The target is FAD:protein FMN transferase from Gammaproteobacteria.

Target sequence: MQGNNLIKDIPDLYVDLSSIAKGFGVDVVADYFEQLGVADYLVEVGGEIRLKGKNVEGVPWRIAIEKPTEDGSRAIQEVIEPGNMAVATSGDYRNYFEQDGVRYSHLINPKTGKPIANHVVSVTVLNPSCMTADALATAFSVMGEEKAIALANKEKLAVLLIVKTEQGFKEYPSDVFVPYMKQK

Starting minibinder: RAVAEIRGDEVIFTLYDDDDDDDEPIGVVRLRVDPRNPNRERFRDPEYAGELADRIAELFRLV

In silico complex, binder last:
Amino acid sequence: MQGNNLIKDIPDLYVDLSSIAKGFGVDVVADYFEQLGVADYLVEVGGEIRLKGKNVEGVPWRIAIEKPTEDGSRAIQEVIEPGNMAVATSGDYRNYFEQDGVRYSHLINPKTGKPIANHVVSVTVLNPSCMTADALATAFSVMGEEKAIALANKEKLAVLLIVKTEQGFKEYPSDVFVPYMKQK
Amino acid sequence: RAVAEIRGDEVIFTLYDDDDDDDEPIGVVRLRVDPRNPNRERFRDPEYAGELADRIAELFRLV
């Protein structure tokens, strides 16, 4: 929302808007059930989730946050109870190339016209709106973990970034996200 | 399109992409039917659940 410079005639911007269409669709379906008076639901499309209330067992919904592995498989990193929230994830751990030992994503930095050269492999965002969470997850994935966490803490946004390092995958949660990681 | 399944106190809608040849689900909607609210008993009606599935599919495709 605050990236007005990203609205200009850039093909990457169009792709980014298409990627948040799932979050908007999730919100539309969830809002429809709100209008019908449904108090307990989970809506998931393409990995974008919005949920409210309790599951059939009478307990809050639980969401598994997956971690990438070196062979491209997925494992459970965290299990959280978001409450009445949307959960959006952006991940690019399978769609990149290497050049001169540097790993590049297929995403293009709109300011430089060059591929994004960072090690962020996934971003998870919690937000009451799935469209907003979806948009934020995409934006944070291109910023890199240092800038993303600084902004998320300034704006009090719940964000978790997973970064590939030489020592493996490392988690970077924002201050607001930390309590969700300790729920059991 | 969407397919409804009724499992006791839960109704599950599985979403599919009409253009997807491998017929893998693209999403799911899960509703908990509150047994204390009799106005929600109609969610257990297979005909009504089917109508909801059609509406969900239409809502998502309009986005």

Every structure and effect described here is a computational prediction, not a measurement.

## Tyr48→Phe

Binder Tyr48, in the second helix, only grazes target Leu36. Removing its hydroxyl is predicted to be neutral, so the starting design remains the incumbent. Phe48 makes no persistent contact, suggesting that the hydroxyl contributes little.

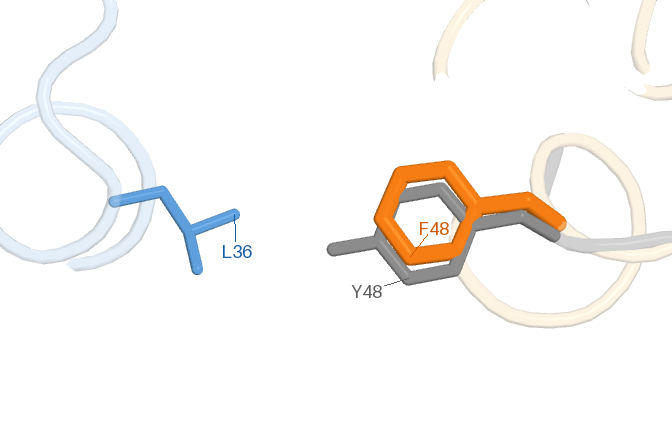
Tyr48→Phe near target Leu36, with the old side chain in gray, the new one in orange and the target in blue. The close-ups each come from a single predicted structure, whose polar contacts are dashed; the discussion ignores those that don't recur across predictions.

## Arg30→Gln

On the binder's third strand, Arg30 hydrogen-bonds to target Leu42, backbone to backbone, and rests against target Trp61. Glutamine is expected to neither help nor hurt, and is not kept. Both interactions survive, so the positive charge appears dispensable.

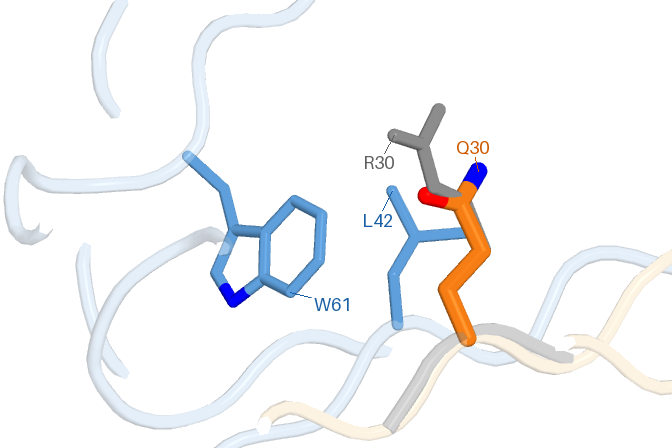
Arg30→Gln with target Leu42 and Trp61.

## Val28→His

Val28, on the same strand, pairs its backbone with that of target Glu44. Predicted binding is essentially unchanged, and valine stays. His28 preserves the pairing and adds a hydrogen bond to Glu44, but the main-chain pairing is probably what matters here.

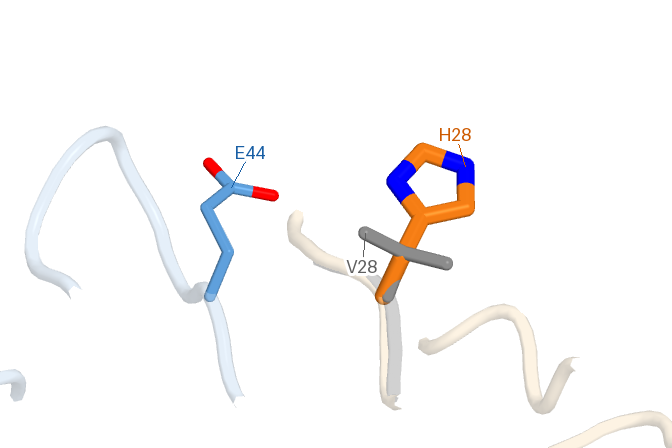
Val28→His beside target Glu44.

## Gly27→Asn + Arg32→Met

Both positions lie on the third strand. Gly27 brushes target Glu44 and Val45. Arg32 forms a backbone hydrogen bond and a salt bridge with target Asp40, lies against target Asn55 and Val56, and hydrogen-bonds to the Asn55 backbone.

Together the mutations are predicted to weaken binding severely, and both are dropped. The mutant cannot be placed reliably on the target, leaving no contacts to interpret. Crowding at position 27 or loss of arginine's polar interactions could be responsible.

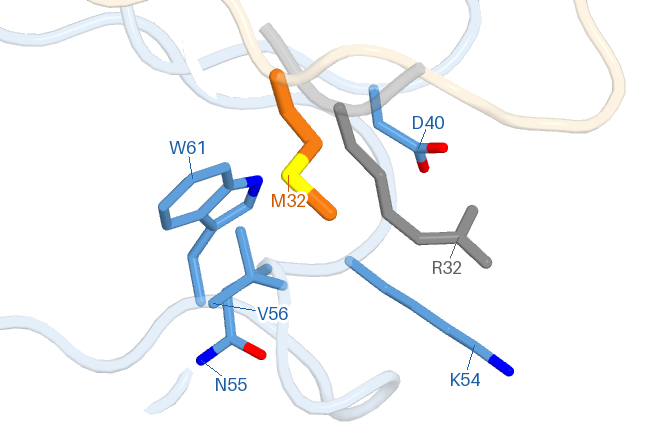
Arg32→Met with target Asp40, Lys54, Asn55, Val56 and Trp61.

## Ile26→Thr

Binder Ile26 extends the strand pairing to target Gly46. The mutation is predicted to be neutral and is set aside. Thr26 makes the same main-chain hydrogen bond, perhaps because both residues are β-branched and comfortable in a strand.

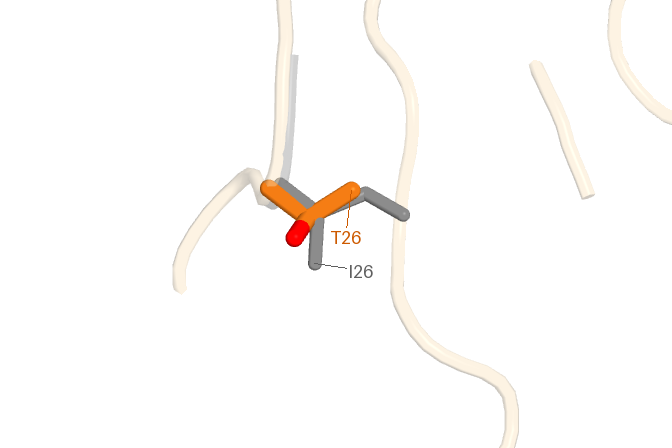
Ile26→Thr, with no target residue near enough to be drawn.

## Leu52→Val + Val63→Asn

Leu52, in the binder's second helix, leans on target Tyr32, while the C-terminal Val63 meets target Phe24 and Gly25. This pair is predicted to strengthen binding, and the mutant becomes the incumbent.

Val52 now contacts target Phe33, Asn63 retains only Phe24, and binder Arg32 picks up target Lys54. A smaller residue at 52 may let the helices settle together, and a polar one may suit the chain end, but neither mutation is tested alone.

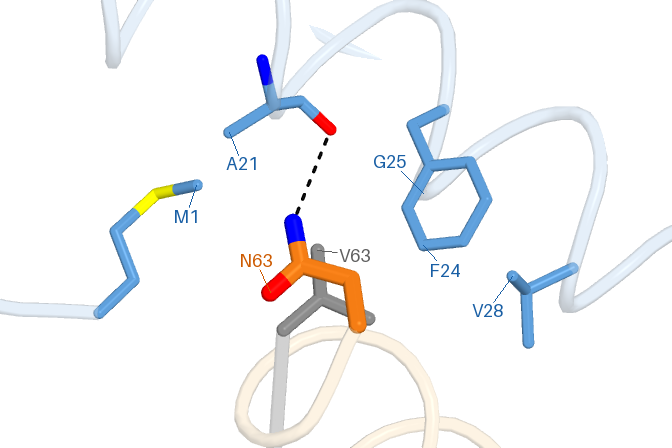
Val63→Asn with target Met1, Ala21, Phe24, Gly25 and Val28.

## Asp19→Ser

Asp19 sits in an acidic binder loop, with no lasting hold on the target. The predicted effect is negligible, and the incumbent stands. Ser19 is equally unengaged, which likely explains the indifference.

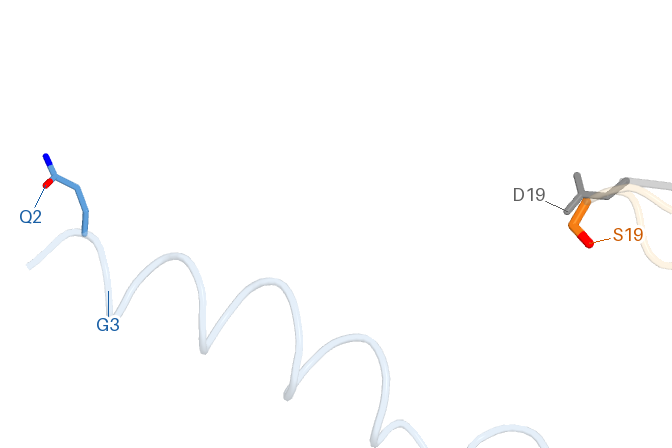
Asp19→Ser near target Gln2 and Gly3.

## Asp17→Thr

Asp17, in the same loop, also lacks a stable partner on the target. Threonine is expected to make little difference and is not adopted. It gains no contact, again suggesting that single charges in this loop matter little.

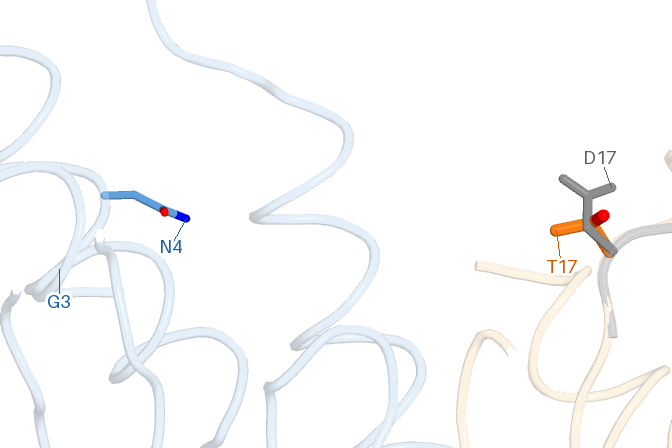
Asp17→Thr near target Gly3 and Asn4.

## Glu10→Gln

From the binder's second strand, Glu10 reaches target Val56. The swap is predicted to be neutral, so glutamate remains. Gln10 touches the same valine, consistent with a contact that depends on shape more than charge.

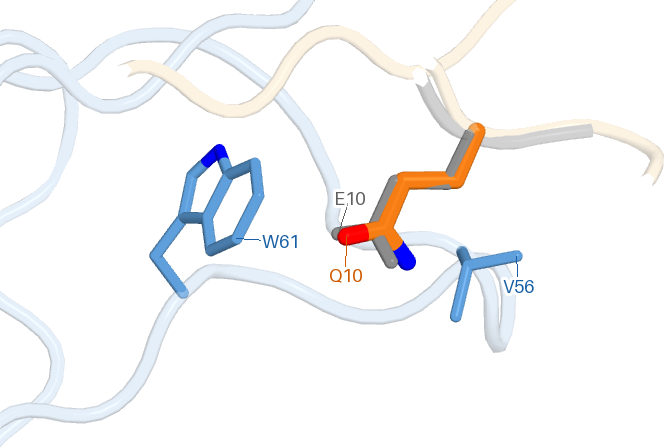
Glu10→Gln with target Val56 and Trp61.

## Arg32→Leu

In the incumbent, Arg32 contacts target Asp40, Lys54, Asn55 and Val56, salt bridge included. Leucine leaves predicted binding about where it was, and is not carried forward.

Leu32 loses the salt bridge, the Asn55 hydrogen bond and the Lys54 contact. It keeps the backbone pairing and the other packing, while binder Leu31 gains target Val38. Arginine's polar interactions thus seem replaceable. That casts suspicion on Gly27→Asn in the earlier double mutant, although the substitution at 32 and the background both differ.

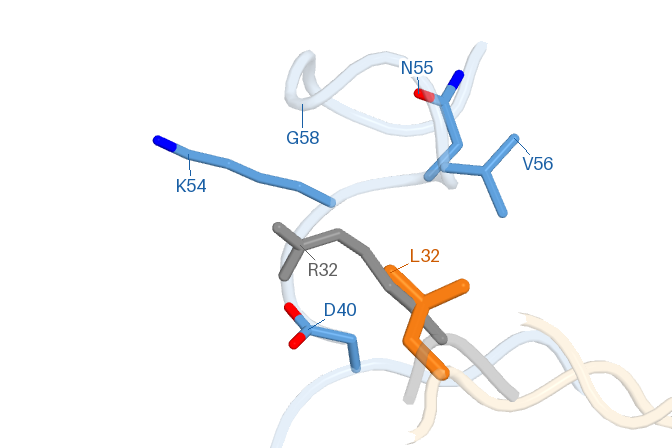
Arg32→Leu with target Asp40, Lys54, Asn55, Val56 and Gly58.

## Gly27→Pro + Arg30→Tyr

On the third strand, Gly27 lightly touches target Glu44 and Val45, and Arg30 engages target Leu42 and Trp61. The combination is predicted to be deleterious and is discarded.

The binder shifts: Pro27 has no stable contact, and the Tyr30 backbone pairs with Glu44 instead of Leu42. Binder Ile26 and Val28 lose their backbone bonds, and binder Val29 leaves target Phe33. New contacts from binder Phe13 to target Phe33 and binder Asp34 to target Asp40 apparently do not compensate. Proline, with its restricted backbone and missing amide hydrogen, plausibly disrupts the strand, though tyrosine may contribute.

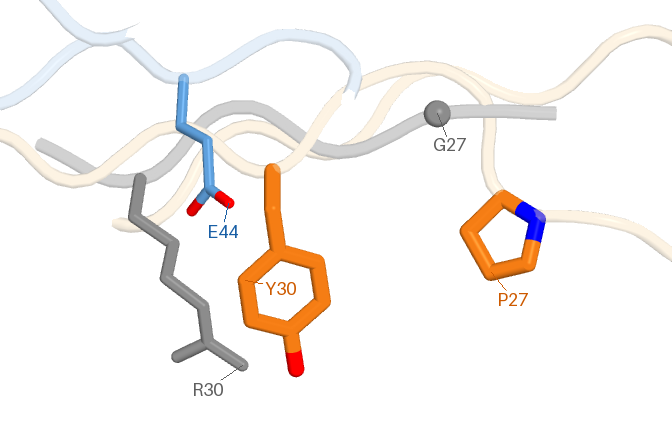
Gly27→Pro + Arg30→Tyr near target Glu44, with the old binder superimposed on the new pose.

## Arg40→Met

Arg40, in the binder's first helix, skims target Gly37 and Val38. The predicted effect is positive, and methionine joins the incumbent. Met40 settles against Val38, and binder Arg42 gains a hydrogen bond to the backbone of target Leu36. A flexible, nonpolar side chain probably suits that valine better than a charged one, helping to seat the helix.

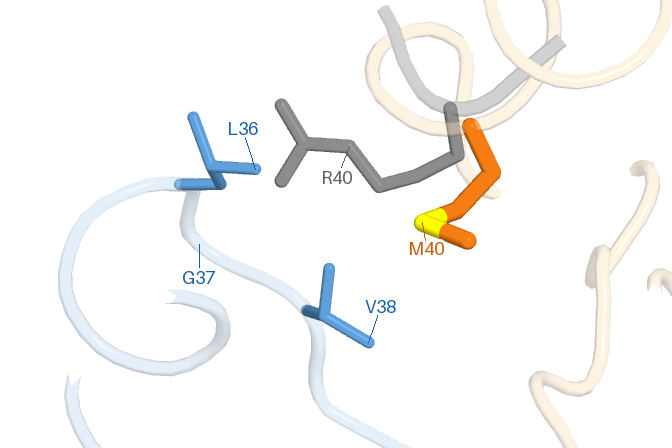
Arg40→Met with target Leu36, Gly37 and Val38.

## Phe60→Leu

Phe60, late in the binder's second helix, lies against target Gly25 and Val45. Leucine is predicted to boost binding substantially, and this mutant takes over as incumbent.

Leu60 keeps Gly25 and trades Val45 for target Val29. Farther away, binder Asn39 gains a hydrogen bond to the backbone of target Gly37. The smaller, branched side chain may fit the target helix better than a rigid ring, allowing closer seating across the interface.

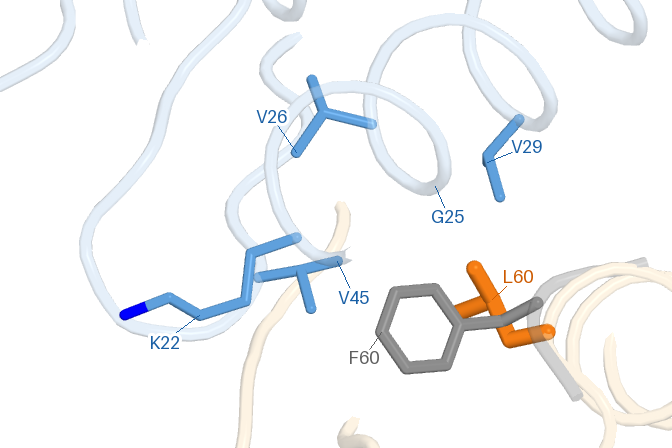
Phe60→Leu with target Lys22, Gly25, Val26, Val29 and Val45.

## Phe43→Asp

In the binder's first helix, Phe43 covers target Val38. Aspartate is expected to hurt binding, so phenylalanine is retained. Asp43 fails to engage the target, binder Met40 loses Val38, and binder Asn39 loses its hydrogen bonds to target Leu36 and Gly37. The ring likely anchors this whole patch, where a short, charged group is a poor match.

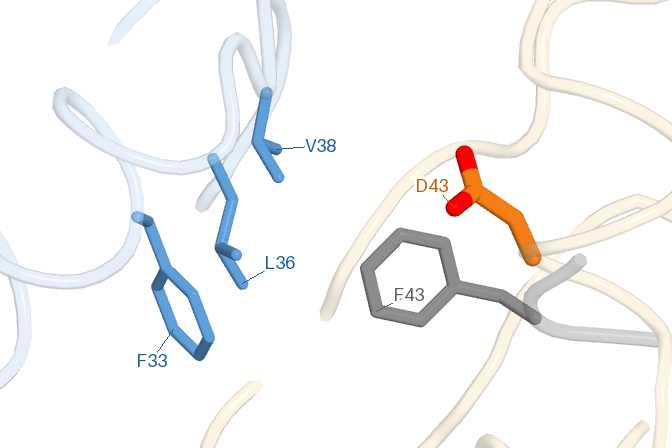
Phe43→Asp with target Phe33, Leu36 and Val38.

## Leu31→Val

Leu31 projects from the third strand onto target Phe33 and Tyr41. Shortening it is predicted to be neutral, and the incumbent is unchanged. Val31 keeps Phe33 and exchanges Tyr41 for target Val38, while binder Asn39 loses its bond to target Gly37. The site seems to accommodate either aliphatic residue.

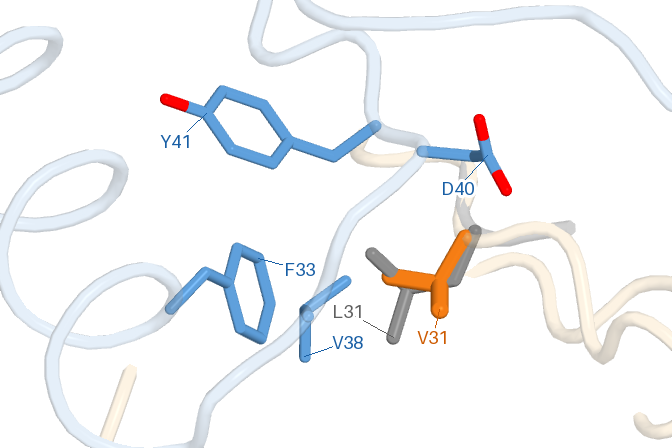
Leu31→Val with target Phe33, Val38, Asp40 and Tyr41.

## The final design and what the target favors

The best design carries Arg40→Met + Leu52→Val + Phe60→Leu + Val63→Asn. Its interface is confidently modelled, and it is predicted to bind much more strongly than the starting design.

Final sequence: RAVAEIRGDEVIFTLYDDDDDDDEPIGVVRLRVDPRNPNMERFRDPEYAGEVADRIAELLRLN

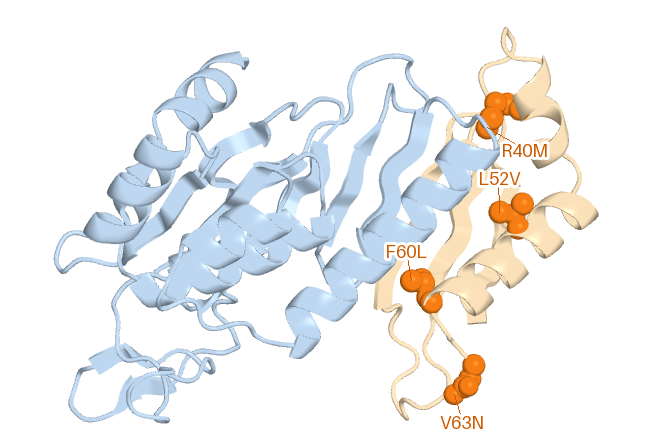
The final complex, with the target in pale blue, the binder in pale orange and the mutated side chains as orange spheres.

The predictions favor a binder strand whose residues 26, 28, 30 and 32 pair with the backbone of target Gly46, Glu44, Leu42 and Asp40. Each tolerates the single substitution tried, even at the cost of a salt bridge. Between them, aliphatic residues at 29 and 31 meet target Phe33.

The predicted gains arise in and beside the binder's helices. The first favors nonpolar Met40 and Phe43 against target Val38, with Asn39 and Arg42 hydrogen-bonding to the nearby target backbone. The second presents aliphatic Val52, Ile56, Leu59 and Leu60 to the target helix from Gly25 to Phe33. Leucine is strongly preferred to phenylalanine at 60, whereas Val52 and Asn63 are supported only as a pair.

Removing single charges from the acidic loop offers no predicted benefit. The predictions argue against aspartate at 43 and against disturbing the strand pairing. Gly27 is safest left alone, since both mutants that replace it are expected to diminish binding, although each also carries a second mutation.